# Editing a minibinder against a bacterial tRNA-specific adenosine deaminase

The starting design was a helical minibinder of 85 residues, modelled against a bacterial tRNA-specific adenosine deaminase. All structures and binding outcomes described here came from computation, not from experiment.

Target sequence: MLENKDHQYMQEALKEAKKAAALGEVPIGAVIVYKDEIIARAHNLRETTQNALTHAESMAIQEACKKVGSWRLEETTLYVTLEPCPMCAGAILQSRIPRVVYGARDIKAGCVDSLYRLLNDARFNHECTVTEGVMAEECGQILTDFFKALRERKKAEKLARKQQSEK

Starting binder: GRKSLREVREYLRDPERREQGIEELEALDNDFHMEQMHAGPEKYEKFAELPELIFDVLFDFSQGEAAAGLAIMDQAIALYERYLQ

Backbone model:
Amino acid sequence: MLENKDHQYMQEALKEAKKAAALGEVPIGAVIVYKDEIIARAHNLRETTQNALTHAESMAIQEACKKVGSWRLEETTLYVTLEPCPMCAGAILQSRIPRVVYGARDIKAGCVDSLYRLLNDARFNHECTVTEGVMAEECGQILTDFFKALRERKKAEKLARKQQSEK
Amino acid sequence: GRKSLREVREYLRDPERREQGIEELEALDNDFHMEQMHAGPEKYEKFAELPELIFDVLFDFSQGEAAAGLAIMDQAIALYERYLQ
């Protein structure tokens, strides 16, 4: 069934998200699948590259286009751990990806089901089939764990500075 | 859904509910970090202090300094409500 394959491919997107976390990046990952084969993998690199465009989705789309030799990614599915932002929803539309599967919703910036429904607006030349919520809890938890680790590090650094100043 | 900063403050004021209040504040902090990822320069500027204020609240409660933490919570609420609610 599609749901079993969707779970497997979202697990691969989560592996990419973990690579981002290891780099200190917000852990968002993506894979693009064509005929049951992953043809592109990427993760968030915005802080590493200092480039607003290096989101998991946008980089996976670029790699997939290079792999197939076309700007059209027909017959593909994009798996991403977090609901696409406006930029990446636009990139999905422009690349003609027919299906998008995402994990966690992004209530503050998501443009697939949250702020806007950019992938299902008939005024555009392309619409997508969207499957939401695949491994949503795991995709959300990796973000929660990342921010918790950041807070714990800041706390330890603040305590260390406080103890040094008390010498 | 997510509690407001004002609702979280009431949890933090109550020693019996304080641990829940800390968990809720951490959840809100995660939301604010995600929102900052997408904010433009003008919107980012108005939210630039909020994560640091929330961190200072969490730090003060972790050190047993509830009164100081609550005073900073009031600052965080004022900052947030000026621009969004």
């Amino acid at each position: 069934m599609l749901e079993n394959k969707d779970h497997q491919y979202m697990q691969e997107a989560l592996k990419e998200a973990k690579k981002a976390a290891a780099l200190g990046e917000v852990p968002i990952g993506a894979v693009i699948v064509y005929k049951d084969e992953i043809i592109a993998r990427a993760h968030n690199l915005r802080e590493t590259t200092q480039n607003a465009l290096t989101h998991a989705e946008s980089m996976a789309i670029q790699e997939a286009c290079k792999k197939v030799g076309s700007w059209r990614l027909e017959e593909t599915t994009l798996y991403v751990t977090l609901e696409p932002c406006p930029m990446c929803a636009g990139a999905i539309l422009q690349s003609r990806i027919p299906r998008v599967v995402y994990g966690a919703r992004d209530i503050k910036a998501g443009c697939v089901d949250s702020l806007y429904r950019l992938l299902n607006d008939a005024r555009f030349n392309h619409e997508c089939t969207v499957t939401e919520g695949v491994m949503a809890e795991e995709c959300g938890q990796i973000l929660t764990d990342f921010f918790k680790a950041l807070r714990e590090r800041k706390k330890a650094e603040k305590l260390a500075r406080k103890q040094q100043s008390e010498k | 859904g997510r509690k407001s900063l004002r609702e979280v403050r009431e949890y933090l004021r109550d020693p019996e509910r304080r641990e829940q209040g800390i968990e809720e504040l951490e959840a809100l902090d995660n939301d604010f970090h995600m929102e900052q990822m997408h904010a433009g320069p003008e919107k980012y500027e108005k939210f630039a202090e909020l994560p640091e204020l929330i961190f200072d609240v969490l730090f003060d409660f972790s050190q047993g300094e509830a009164a100081a933490g609550l005073a900073i919570m009031d600052q965080a609420i004022a900052l947030y409500e000026r621009y969004l609610q």

On binder helix 2, Glu26, Asp29 and Asn30 gathered around target Arg151, while Asn30, His33 and Met34 lay against target Phe147. Further along, binder Glu35 paired with target Lys108, Met37 reached target Val26 and Arg46, and His38 hydrogen-bonded to target Asp106. Binder helix 3 set Glu52, Phe55, Asp56 and Phe59 along the target's Lys154, Lys155, Lys158 and Leu159.

A script chose the edits, all in the binder. Each mutant was made from and compared with the baseline, the best design up to that point.

## Helix 2 and the target's basic side chains

E35Q/D56R altered two acids of the starting design: Glu35, salt-bridged to target Lys108, and Asp56, salt-bridged to target Lys158. The pair was predicted to destabilize the complex severely. The mutant could not be placed reliably, so its contacts were unknown. Neutralizing one acid and putting a positive charge opposite a lysine probably spoiled the charge match.

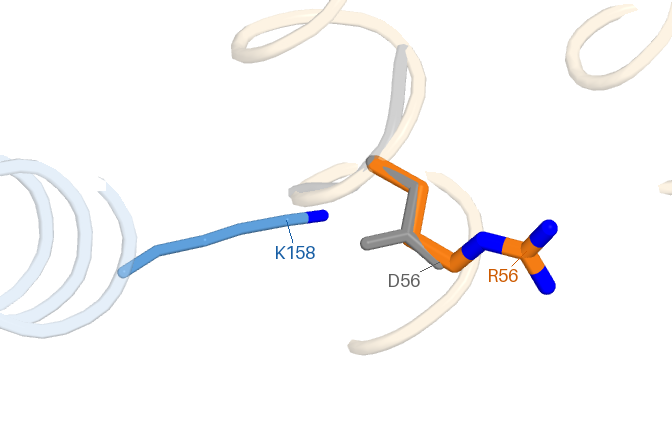
D56R near target Lys158, with the mutant laid onto the baseline pose and the old side chain in gray, the new one in orange and the target in blue. In every panel, a dashed line is a polar contact in that particular model; the text counts only contacts that most of the models share.

In N30D/M37Y, the old Asn30 had touched target Phe147 and hydrogen-bonded to Arg151, and Met37 had rested on target Val26 and Arg46. This mutant was predicted to boost binding and became the baseline. Asp30 stayed on Phe147 and formed a salt bridge with Arg151. Tyr37 kept the methionine's contacts, including a backbone hydrogen bond to Arg46, and extended to target Ile28, Asn44 and His55, hydrogen-bonding to Asn44. The charge pair, the better-filled site or both could explain the gain.

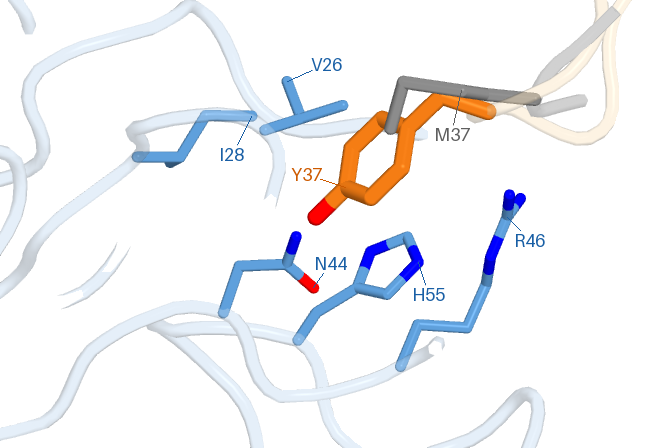
M37Y among target Val26, Ile28, Asn44, Arg46 and His55.

E26P/D29I replaced Glu26, which leaned on target Arg151, and Asp29, which formed a salt bridge with it. Predicted binding diminished sharply. Pro26 and Ile29 both touched the arginine, and binder Gln63 gained a hydrogen bond to target Lys162, but the salt bridge was gone. Nonpolar contact was probably a poor substitute for charge, and proline may also have strained the helix.

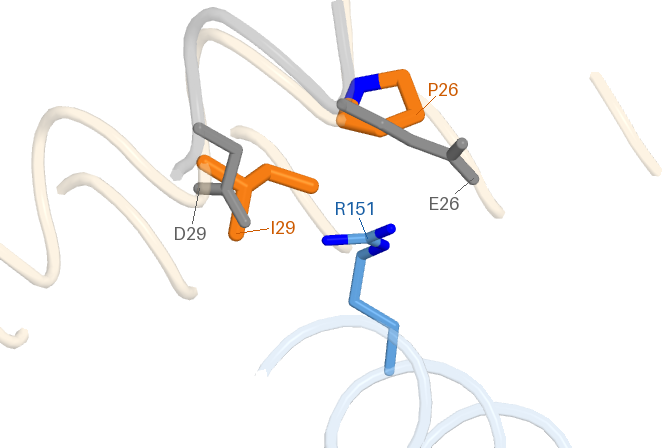
E26P and D29I beside target Arg151.

D29R/Q36Y changed the same partner of target Arg151 together with Gln36, which only grazed target Arg46. The prediction was a much less stable complex, and no dependable pose emerged. Repulsion between binder Arg29 and target Arg151 was a plausible cause, though the bulky tyrosine could have contributed.

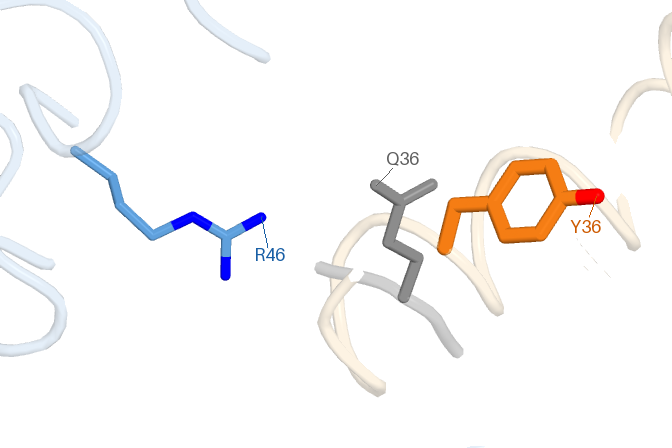
Q36Y next to target Arg46.

## Helix 3 and the lysine-rich target helix

G1D/F55S combined an edit at Gly1, which had no lasting target contact, with one at Phe55, whose ring lay across target Lys154, Lys155 and Lys158. The edits were predicted to diminish binding greatly. The binder's placement became uncertain. A ring can cover the hydrocarbon stems of lysines as serine cannot, which may have mattered in this sequence.

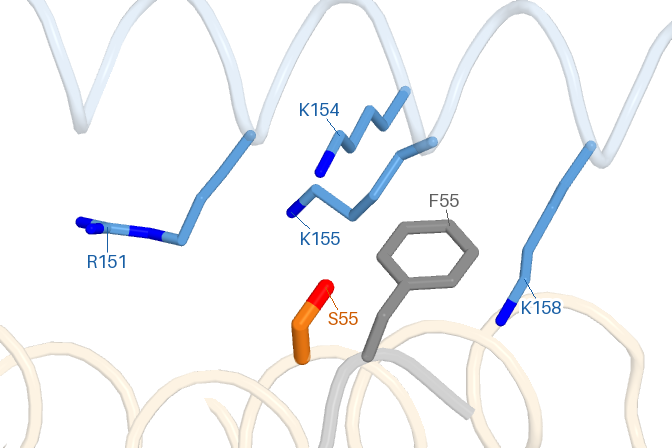
F55S with target Arg151, Lys154, Lys155 and Lys158.

D31L/F55Y added a hydroxyl to that lysine-facing ring and replaced Asp31, at the fringe of target Lys108. It was predicted to destabilize the complex. Leu31 settled against target Ile107 and Lys108, Tyr55 shifted to target Arg151 and Lys154, and binder Phe59 traded target Lys155 for Lys162. The rearrangement along helix 3 may have cost more than the leucine contact supplied.

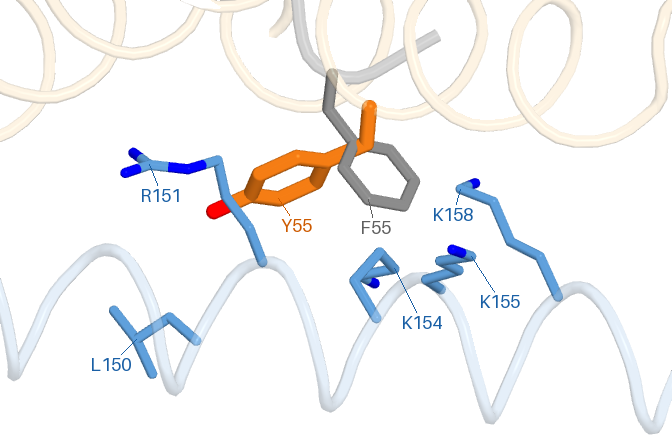
F55Y with target Leu150, Arg151, Lys154, Lys155 and Lys158.

G1D/L25F/F55S took the ring off the target lysines and changed Gly1 and Leu25, both outside the interface. A large loss of stability was predicted for the complex. There was again no trustworthy pose to inspect, so adding Phe25 had evidently not rescued G1D/F55S.

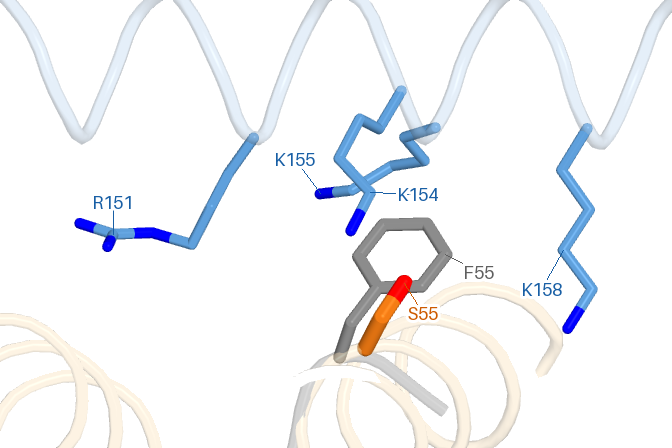
F55S laid onto the baseline pose, near target Arg151, Lys154, Lys155 and Lys158.

## The flanks of helix 2 and the site around binder Tyr37

E26Q/D31E removed the charge of Glu26, which lay on target Arg151, and lengthened Asp31, which brushed target Lys108. The mutant was predicted to diminish binding. Both new residues made the same contacts as the old ones, leaving the result unexplained, although weaker attraction to the arginine was a possibility.

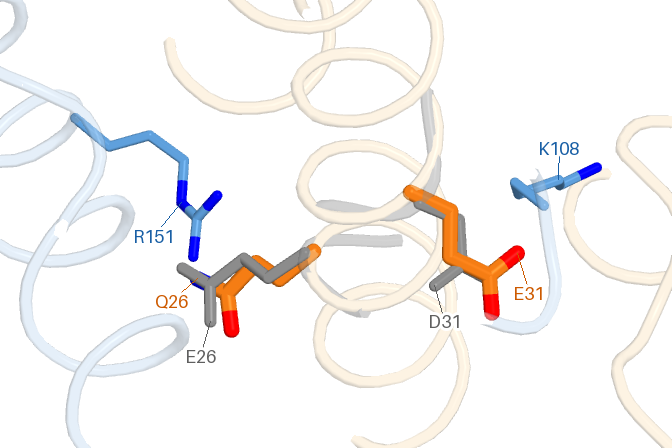
E26Q and D31E with target Arg151 and Lys108.

Y37Q/L58M/S62I exchanged Tyr37, nestled among target Val26, Ile28, Asn44, Arg46 and His55, along with Leu58 and Ser62, which skimmed target Arg151 and Lys155 respectively. Together the edits were predicted to destabilize the complex strongly. The model found no convincing arrangement. Glutamine can hydrogen-bond but lacks a broad ring surface, making it the likeliest of the three causes.

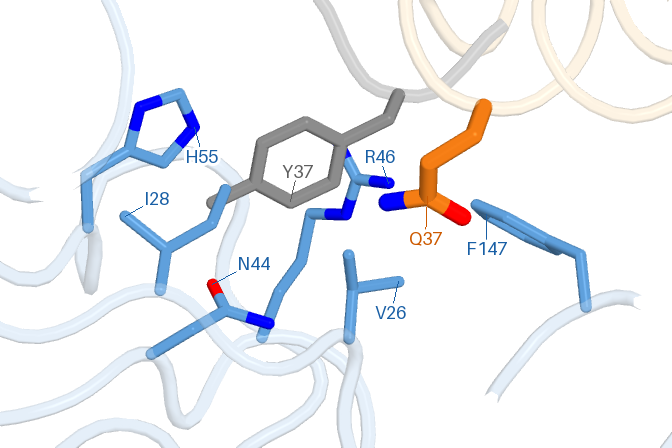
Y37Q with target Val26, Ile28, Asn44, Arg46, His55 and Phe147.

Y37F/L58A removed the hydroxyl from Tyr37, the hydrogen-bond partner of target Asn44, and trimmed Leu58 near target Arg151. Binding was predicted to diminish. Phe37 held most of the site but lost the bond to Asn44 and the contact with target His55. Ala58 fell out of contact, while binder Gln63 bonded to target Lys162. This suggested a role for the hydroxyl, though its effect was not isolated.

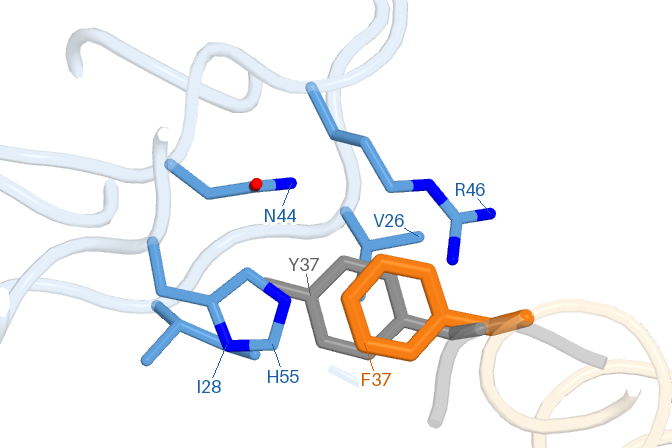
Y37F among target Val26, Ile28, Asn44, Arg46 and His55.

## Along the target helix from Thr144 to Lys158

P51L/F55S paired an edit at Pro51, which made no steady contact, with removal of the ring spanning target Lys154, Lys155 and Lys158. The combination was predicted to stabilize the complex, and it joined N30D/M37Y in the baseline. Leu51 only brushed target Lys154, as Ser55 did Lys154 and Lys158. The new contacts were on helix 2: binder Glu26 gained a backbone hydrogen bond to target Arg151, Asp29 pressed against that arginine, and His38 against target Asp106. Replacing proline may have altered helix 3 enough to let the binder seat better. The effect of F55S apparently depended on the edits accompanying it.

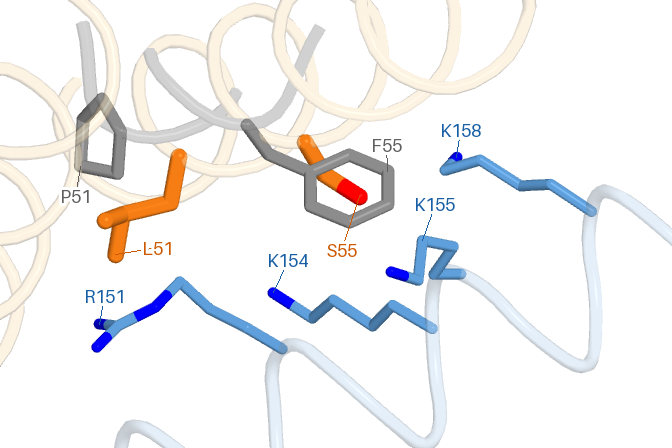
P51L and F55S with target Arg151, Lys154, Lys155 and Lys158.

D30E/S55N lengthened Asp30, which touched target Phe147 and paired with Arg151, and enlarged Ser55 at the edge of the target lysines. A steep drop in binding was predicted. Glu30 kept Phe147 but gave up the salt bridge and hydrogen-bonded to target Thr144, while Asn55 rested on target Lys154. The extra methylene probably carried the acid out of register with the arginine.

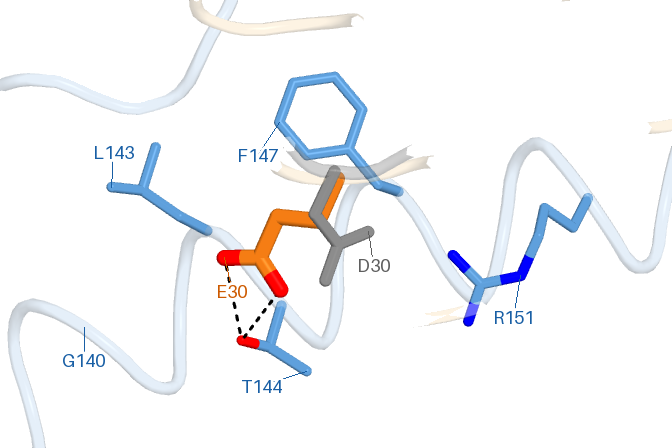
D30E with target Gly140, Leu143, Thr144, Phe147 and Arg151.

H33Q/H38E replaced His33, lying on target Phe147, and His38, which bonded to target Asp106 and touched Ala109. This pair was predicted to destabilize the complex. Gln33 stayed on Phe147 and hydrogen-bonded to its backbone, but Glu38 turned to a salt bridge with target Arg46. Binder Tyr37 gained a hydrogen bond to Arg46 and lost its packing against target Ile28 and Asn44. Asp106 may have repelled the new acid, disturbing the tyrosine next to it.

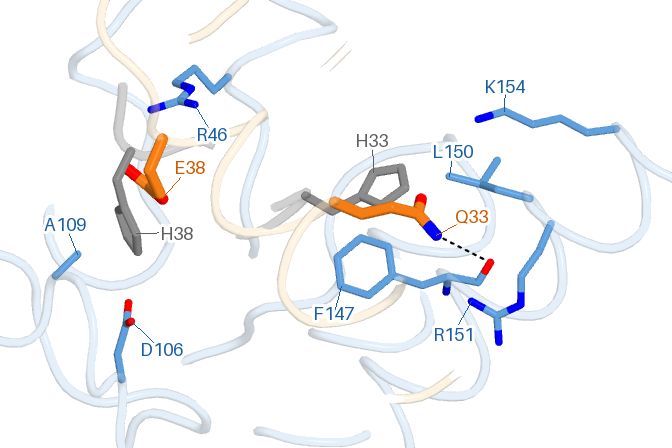
H33Q and H38E with target residues including Arg46, Asp106, Ala109 and Phe147.

D29E/E52Q edited Asp29, held closely against target Arg151, and Glu52, by now salt-bridged to target Lys158. Computed binding diminished. Glu29 kept its salt bridge without the close packing, Gln52 hardly reached Lys158, and binder Leu58 moved against Arg151. Either the looser fit or the missing charge could have been responsible.

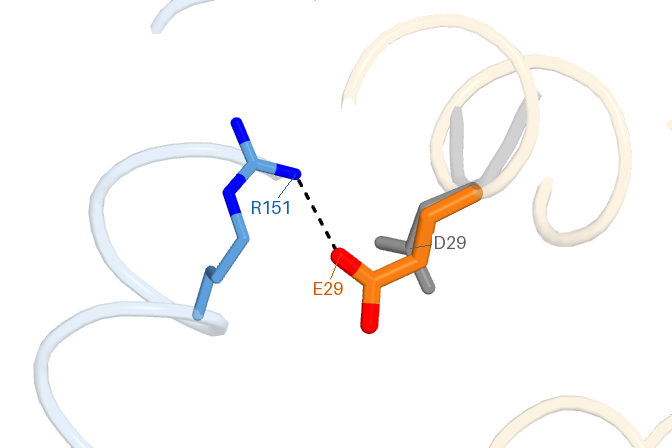
D29E beside target Arg151.

E26F/M34F/E52K changed Glu26 on target Arg151, Met34 between target Val26 and Phe147, and Glu52 opposite target Lys158. The trio was predicted to destabilize the complex heavily. No pose was reliable enough to read. Crowding by the rings and repulsion between lysines were both reasonable suspects.

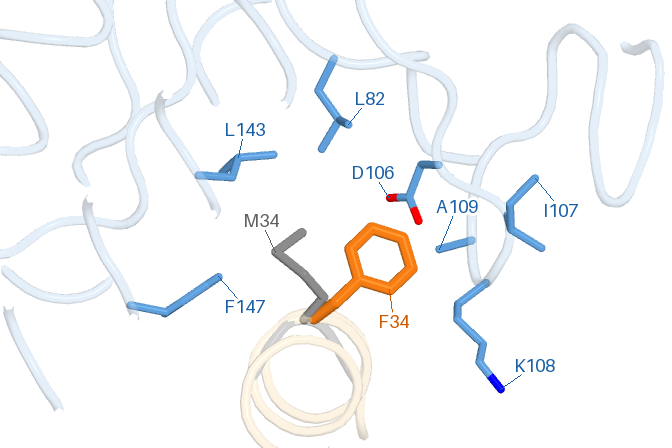
M34F laid onto the baseline pose, with target residues including Leu82, Asp106, Lys108, Leu143 and Phe147.

## The binder's body and the rim of the interface

G1D/L25F/I72V involved Gly1 at the terminus, Leu25 in helix 2 and Ile72 in helix 4, none in regular contact with the target. The mutant was predicted to boost binding, and all three edits entered the baseline. The new residues also stayed off the target. Binder Tyr37 gained a hydrogen bond to target His55, while His38 lost its packing against target Asp106. An indirect adjustment of the fold was possible, but the contacts did not show which edit helped.

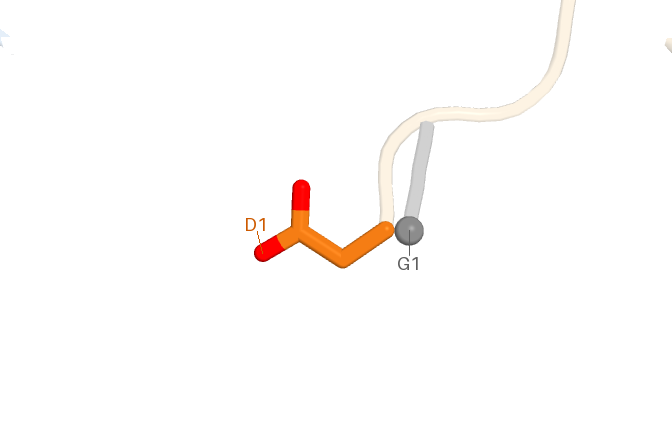
G1D, with no target residue near enough to draw.

Y44F/D56N took the hydroxyl from Tyr44, hydrogen-bonded to target Glu47, and the charge from Asp56, paired with target Lys158. These edits were predicted to diminish binding drastically. The binder adopted a different pose, with Phe44 on target Arg105 and Ile107 and Asn56 out of contact. One or both polar links had probably helped fix its orientation.

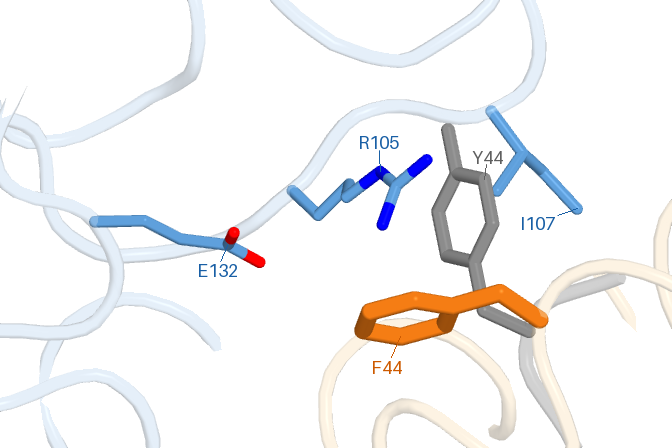
Y44F with target Arg105, Ile107 and Glu132, the baseline binder laid onto the mutant's pose.

E35W/S55D replaced Glu35, salt-bridged to target Lys108, and Ser55, in light contact with target Lys154 and Lys158. A less stable complex was predicted. Trp35 lay against Lys108 and Asp55 against Lys154, neither forming a salt bridge, and binder Tyr37 lost its hydrogen bond to target His55. The added surface seemingly did not repay the lost charge pair.

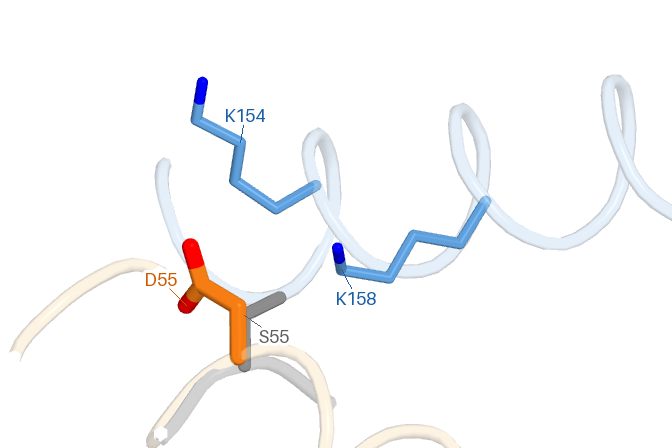
S55D near target Lys154 and Lys158.

## The whole interface

The best design was the baseline reached with G1D/L25F/I72V. It carried G1D/L25F/N30D/M37Y/P51L/F55S/I72V and was predicted to form a far more stable complex than the starting design.

Final binder: DRKSLREVREYLRDPERREQGIEEFEALDDDFHMEQYHAGPEKYEKFAELLELISDVLFDFSQGEAAAGLAVMDQAIALYERYLQ

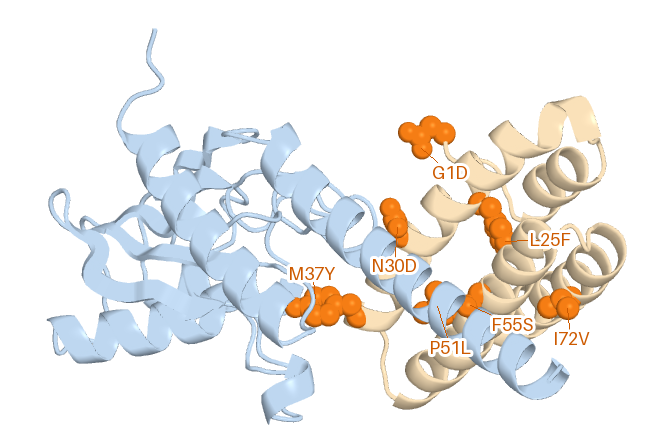
The final complex, with the target in pale blue, the binder in pale orange and side chains that differ from the start as orange spheres.

The predictions favored acids facing this target's basic side chains, though edits always came in groups and each preference remained an inference. Short aspartates at binder positions 29 and 30, backed by Glu26, suited target Arg151. Binder Glu35 suited target Lys108, and binder Glu52 and Asp56 suited target Lys158.

They also favored tyrosine at binder position 37, offering a ring to target Val26, Ile28 and Arg46 and hydrogen bonds to target Asn44 and His55. The best design kept His33 and Met34 on target Phe147, His38 bonded to target Asp106 and Tyr44 bonded to target Glu47, with Phe59 and Gln63 around target Lys162. Serine at binder position 55 was favored only alongside Leu51, so an edit from a losing combination could be worth retrying in another.

The predictions went against mutants that neutralized or reversed the interface acids, lengthened the aspartates at target Arg151, removed the hydroxyls of binder Tyr37 or Tyr44, put proline in helix 2 or set an acid beside target Asp106. Bulky nonpolar side chains were not favored as replacements for well-placed charges.